The binder covered a patch of strands and adjoining loops on a bacterial DUF2283 domain-containing protein, a surface where hydrophobic side chains lay among many acidic ones. All structures were computed, not measured, as was every verdict on whether binding rose, fell or held steady.

Target sequence: MAAKLAFQYDREADILHIITSRPPYPEQETEELGDDVIARLNPETGDVESLEVLFFSTRLLRTDLFELPVTADLHRAD

Starting sequence of the 91-residue minibinder: SKKIIKKIKSLLKKLVKVTKNKKKAVKTLREIFDLLAELYPKFAANPDLRRKFNQSVAILNSHSDDDYKLFSDNQLDFMLKAAMQIYVAIQ

Co-folded model of the target and the binder:
Amino acid sequence: MAAKLAFQYDREADILHIITSRPPYPEQETEELGDDVIARLNPETGDVESLEVLFFSTRLLRTDLFELPVTADLHRAD
Amino acid sequence: SKKIIKKIKSLLKKLVKVTKNKKKAVKTLREIFDLLAELYPKFAANPDLRRKFNQSVAILNSHSDDDYKLFSDNQLDFMLKAAMQIYVAIQ
Repeated sequence: MAAKLAFQYDREADILHIITSRPPYPEQETEELGDDVIARLNPETGDVESLEVLFFSTRLLRTDLFELPVTADLHRAD
Repeated sequence: SKKIIKKIKSLLKKLVKVTKNKKKAVKTLREIFDLLAELYPKFAANPDLRRKFNQSVAILNSHSDDDYKLFSDNQLDFMLKAAMQIYVAIQ
């Protein structure tokens, strides 16, 4: 079953979590994608399960488009 | 000061990446808080940040690196969040 795309801002850590299938857990592999974005990967399949945008509050002052280095194919969940 | 702040940012990114490895997380946290200590005047006027810094240092001083398993996940999470909040305040 496809999970809904979810956003969760951790205000205390200043991290925006963009969850595509699973939230962060210790066994995930990690990869830096640049621009303070970390991908969390399924350790068995290598699939991206979530993204972490570090220092997210600093982006609130930017005027340029915030791009993630991933592609998406969005489907309505209902 | 700018060089130290940039190093702290790099270590914070490393910390987020290594959270599953408690030994590396503790080592990284010590490096971060040693650098934050050098910048203490930049955030110590904020009582909330001062308290979080002091509590984090106390946690780190409670066990050696060889005893890294004695740090709880909640303690690691607290220190990560404290370091992030201080970093955002001083950049």

From the binder's first helix, Leu12 and Val16 met a hydrophobic cluster formed by target Ile38, Leu54 and Phe55. Binder Lys9, Lys13 and Lys17, with Lys20 in the following loop, paired with carboxylates around it. The fourth helix set Lys81, Met84, Gln85 and Val88 against the target segment from Glu12 to Asp14, and brought Met84 and Tyr87 onto target Phe55. Each design was made from the best one so far, called the parent, and compared with it.

The first design combined K20R with K81Q, and computed binding fell sharply. In the parent, binder Lys20 had formed a salt bridge with target Glu29, and binder Lys81 another with target Glu12. Arginine kept the positive charge whereas glutamine removed it, but the variant could not be placed reliably on the target, and neither change could be blamed separately.

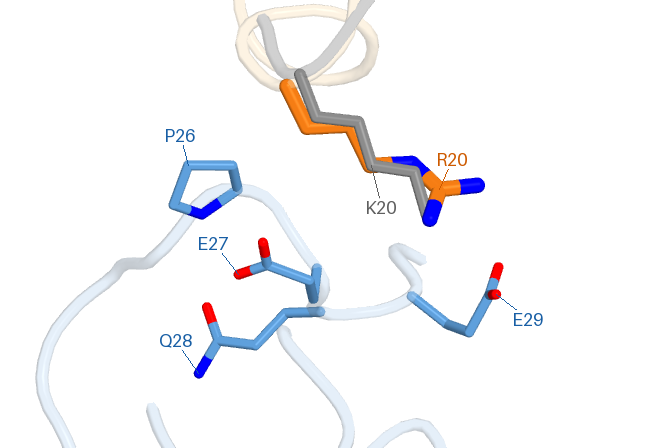
K20R beside target Pro26, Glu27 and Glu29, with the old side chain in gray, the new one in orange and target residues in blue. Throughout, dashed lines are the polar contacts of just the one model drawn; some don't hold up in repeat predictions, and the text doesn't count them.

With K20F, the modelled interaction became much stronger. The lysine in this binder loop had rested on target Pro26 and Glu27 while pairing with Glu29; the phenylalanine lay against target Pro24, Tyr25 and Pro26. Proline and tyrosine rings offer broad nonpolar faces to an aromatic partner, which probably more than repaid the lost salt bridge. This design became the parent.

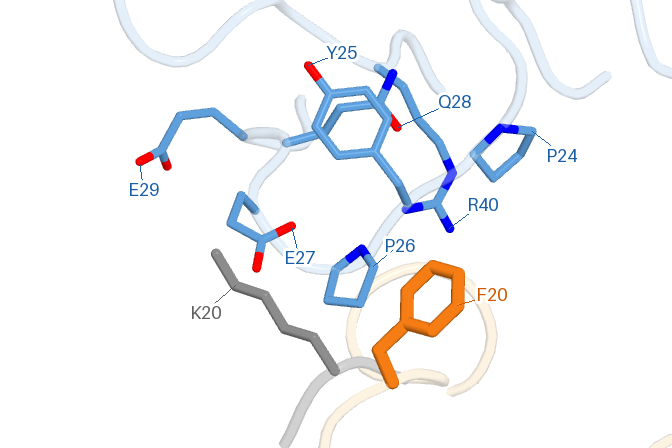
K20F and the target stretch from Pro24 to Glu29.

Making K9N and K17S together in the first helix greatly weakened the modelled interaction. Binder Lys9 had paired with target Asp36 and touched Phe55, while binder Lys17 had lain along target Thr30, Glu32 and Ile38, pairing with the glutamate. Short, neutral replacements would be expected to lose both reach and attraction, although no dependable model of the complex emerged to show it.

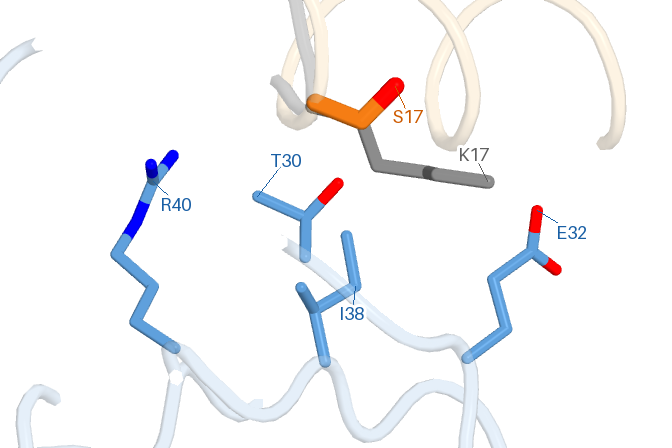
K17S near target Thr30, Glu32 and Ile38, with the variant laid onto the parent's pose.

K17Y, made alone, sent computed binding far down. The binder's placement was uncertain, so the tyrosine's contacts could not be read. A rigid ring may have fitted poorly where the flexible lysine had run across target Thr30 and Ile38, and it brought no charge for Glu32.

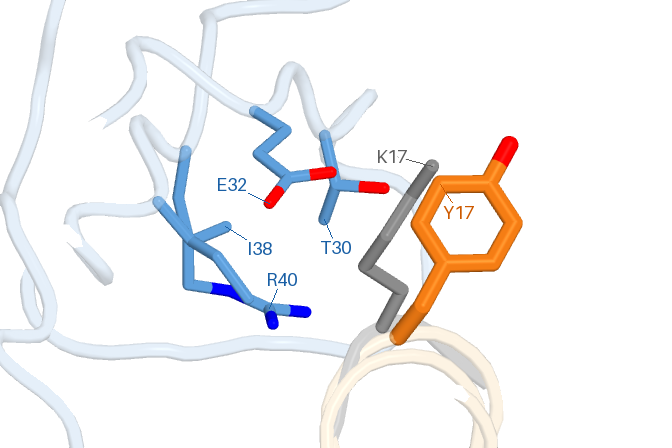
K17Y with target Thr30, Glu32, Ile38 and Arg40.

In the fourth helix, Y87V left the modelled interaction much weaker. Both tyrosine and valine touched target Phe55, so the identity of the partner did not explain the loss. A small, branched side chain plausibly covered the ring less well, and valine is also less suited to a helix.

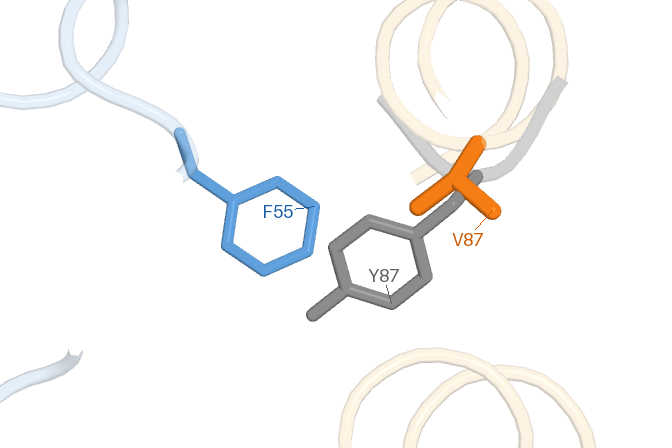
Y87V next to target Phe55.

Computed binding went up with K17M. Methionine gave up the lysine's salt bridge to target Glu32, but kept contact with Thr30 and Ile38 and added Glu31. Meanwhile binder Lys13 took over the pairing with target Glu32. Position 17 thus seemed to need a long, flexible chain lying across the strands more than it needed a charge. The change was carried forward alongside K20F.

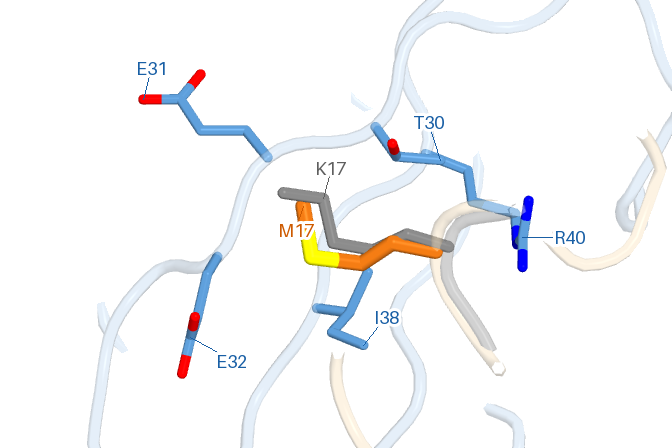
K17M among target Thr30, Glu31, Glu32 and Ile38.

A design carrying L12A and Q85E gave a weaker modelled interaction. Binder Leu12 had rested on target Phe55, which alanine scarcely reached. Binder Gln85 had formed a hydrogen bond to the backbone of target Glu12, whereas glutamate only grazed that residue. Lost hydrophobic contact and repulsion between carboxylates were both plausible causes, and the paired changes left their shares unresolved.

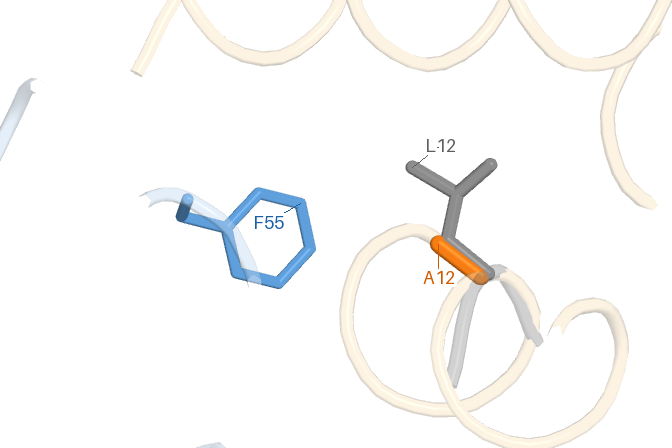
L12A beside target Phe55.

K81H lowered computed binding. The histidine, in the fourth helix, stayed against target Glu12 and Ala13 and gained a hydrogen bond to Asp10, but the salt bridge to Glu12 disappeared. Binder Met84 also lost touch with target Leu54, and binder Gln85 lost its backbone hydrogen bond. A mostly neutral ring appeared to serve this acidic loop less well than lysine.

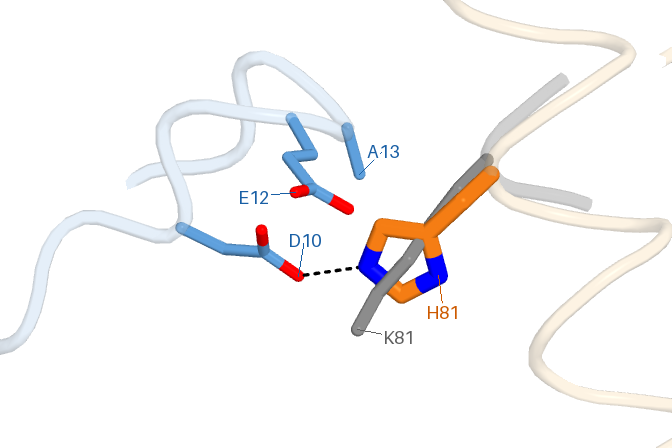
K81H with target Asp10, Glu12 and Ala13.

When F20M was combined with Y87F, computed binding dropped steeply. The partners were unchanged: binder Met20 met target Pro24, Tyr25 and Pro26, and binder Phe87 met target Phe55. The cost may have come from losing the flat ring at position 20, the hydroxyl at position 87, or both; the contacts did not say.

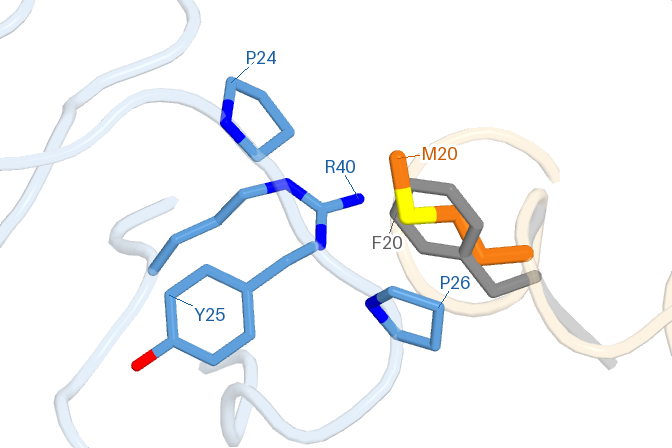
F20M against target Pro24, Tyr25 and Pro26.

The modelled interaction grew weaker with L12W in the first helix. Leucine had touched only Phe55 of the target, while tryptophan also reached Ala13, Ile15 and Leu54, and neighbouring binder residues gained contacts too. In the fourth helix, however, Lys81 parted from target Ala13, Met84 from target Leu54, and Gln85 from its hydrogen-bond partner. The bulky indole perhaps made room for itself at that helix's expense.

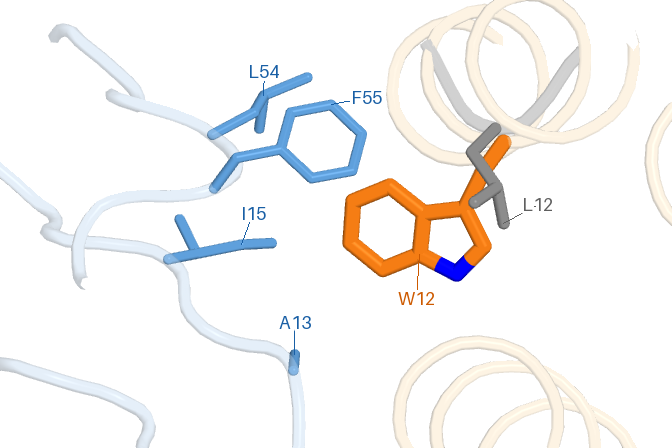
L12W amid target Ala13, Ile15, Leu54 and Phe55.

Pairing K81Y with Y87F made the modelled interaction far weaker. Binder Tyr81 remained on target Glu12 and Ala13 but could form no salt bridge, and binder Phe87 remained on target Phe55. As with histidine at 81, binder Met84 left target Leu54 and the hydrogen bond from binder Gln85 vanished. That pattern suggested a role for the lysine's charge, though Y87F may also have contributed.

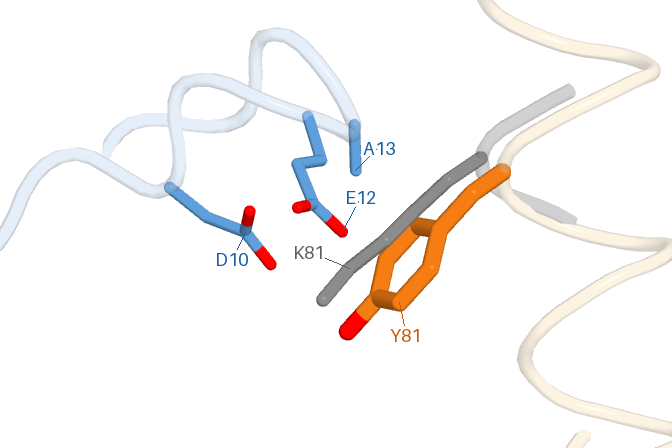
K81Y near target Asp10, Glu12 and Ala13.

The single change K13N brought a large fall in computed binding. In the parent, this first-helix lysine bridged target Glu32 and Asp36 and leaned on Leu54. No trustworthy placement was found for the variant. Asparagine was presumably too short, and lacked the charge, to hold those carboxylates, a duty that may have grown once position 17 became neutral.

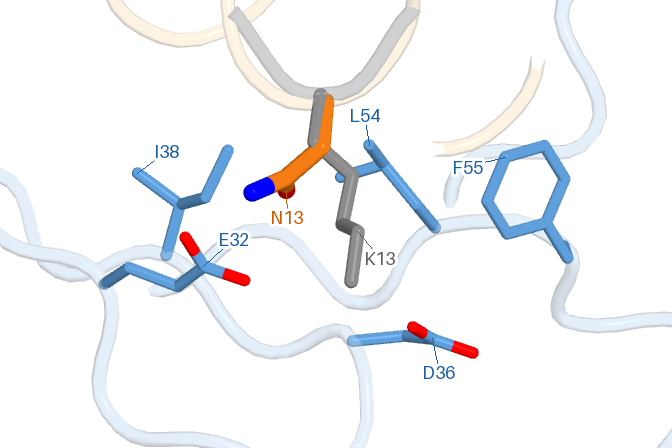
K13N near target Glu32, Asp36 and Leu54, with the variant laid onto the parent's pose.

After Q85R, in the fourth helix, computed binding went down. Arginine exchanged the glutamine's hydrogen bond to the backbone of target Glu12 for a salt bridge with its side chain. Binder Lys81 lost its own bridge to that glutamate, and binder Met84 lost contact with target Leu54. The new ion pair therefore seemed merely to displace an existing one.

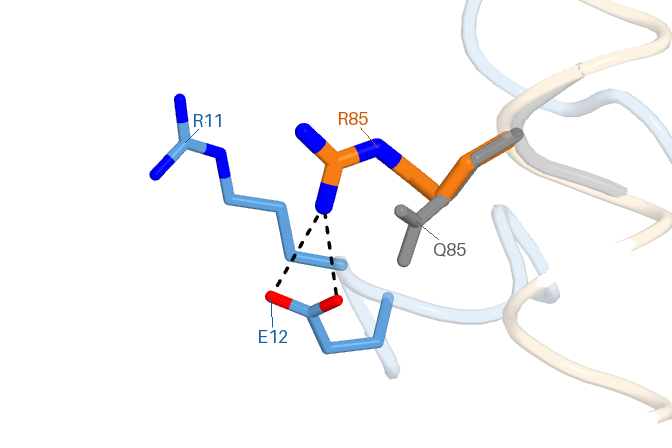
Q85R beside target Arg11 and Glu12.

T19K and V88L together strengthened the modelled interaction. In the binder loop, Thr19 had only brushed target Arg40; lysine reached target Glu52 to form a salt bridge, despite lying near the arginine's positive charge. In the fourth helix, Val88 had hardly met target Asp14 and Ser57, whereas the longer leucine settled against Asp14. Binder Lys13 also gained contact with target Phe55. Either change could have supplied the benefit, and both passed into the new parent.

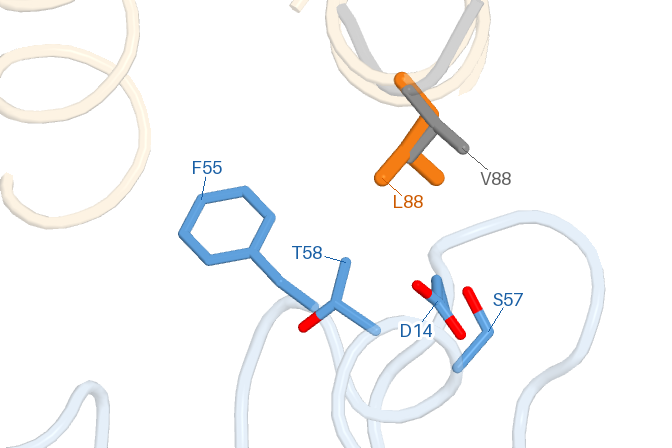
V88L with target Asp14, Phe55, Ser57 and Thr58.

Y87V, applied to this parent, reduced computed binding. Valine made only glancing contact with target Phe55, where tyrosine had been well seated. In addition, binder Lys9 lost its salt bridge to target Asp36 and binder Lys13 drew away from target Phe55. In both parents, the large ring appeared to provide coverage that valine could not.

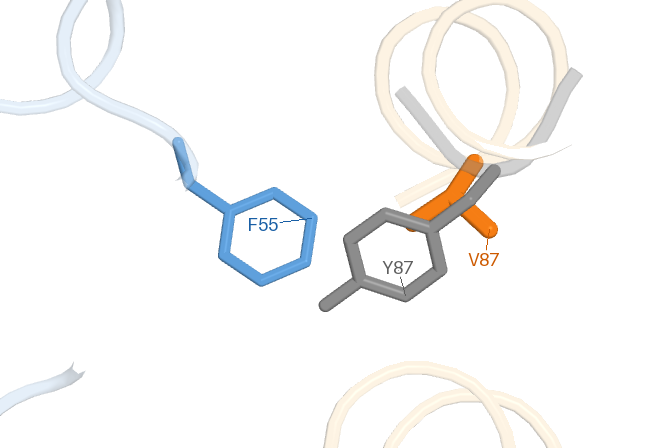
Y87V and the ring of target Phe55.

With K19D and M84N, the modelled interaction weakened. Binder Asp19 reversed the lysine's situation, pairing with target Arg40 while lying near the like charge of Glu52. Binder Met84 had spanned target Ala13, Leu54 and Phe55, but asparagine merely skimmed Ala13 and Phe55. Binder Met17 gained a backbone hydrogen bond to target Thr30, while binder Lys13 lost contact with target Phe55. Lost nonpolar packing was a reasonable explanation, although the charge reversal could not be excluded.

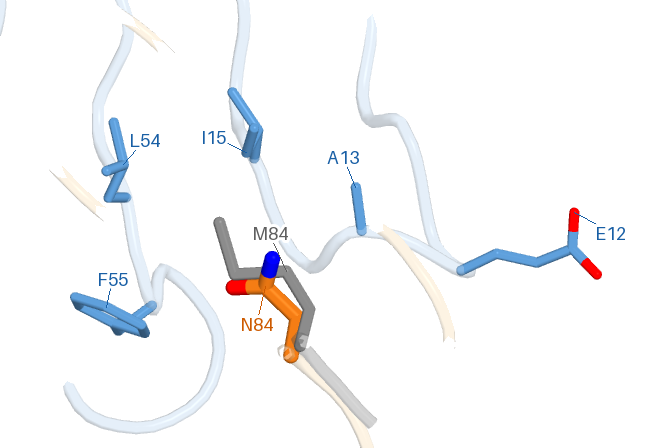
M84N near target Ala13, Leu54 and Phe55.

The best design overall carried K17M, T19K, K20F and V88L. Its interface was predicted with confidence, and its computed binding stood far above that of the start.

Final sequence: SKKIIKKIKSLLKKLVMVKFNKKKAVKTLREIFDLLAELYPKFAANPDLRRKFNQSVAILNSHSDDDYKLFSDNQLDFMLKAAMQIYLAIQ

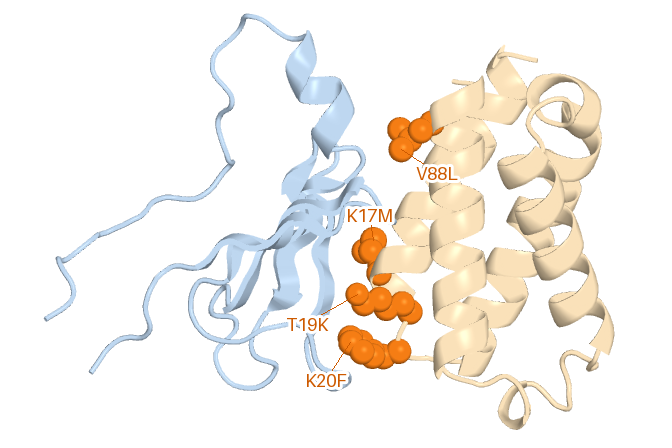
The whole final complex, with the target in pale blue, the binder in pale orange and the side chains that differ from the start as orange spheres.

The predictions favored a binder that surrounded target Phe55, Leu54 and Ile38 with well-fitted, largely nonpolar side chains: Leu12, Val16, Met84 and Tyr87. Beyond that centre they favored an aromatic ring at binder position 20 for the target's proline-rich loop, and a flexible methionine at 17 across the strands. Binder lysines at 9, 13 and 81 answered the acidic rim, with the evidence clearest for 13 and 81, while neutral Gln85 bonded to the target backbone. Binder Lys19 and Leu88 were favored as a pair. The changes to avoid were those that removed the charge at 13 or 81, shrank the side chains around target Phe55, placed bulky rings at 12 or 17, or added a competitor for a carboxylate that already had a partner.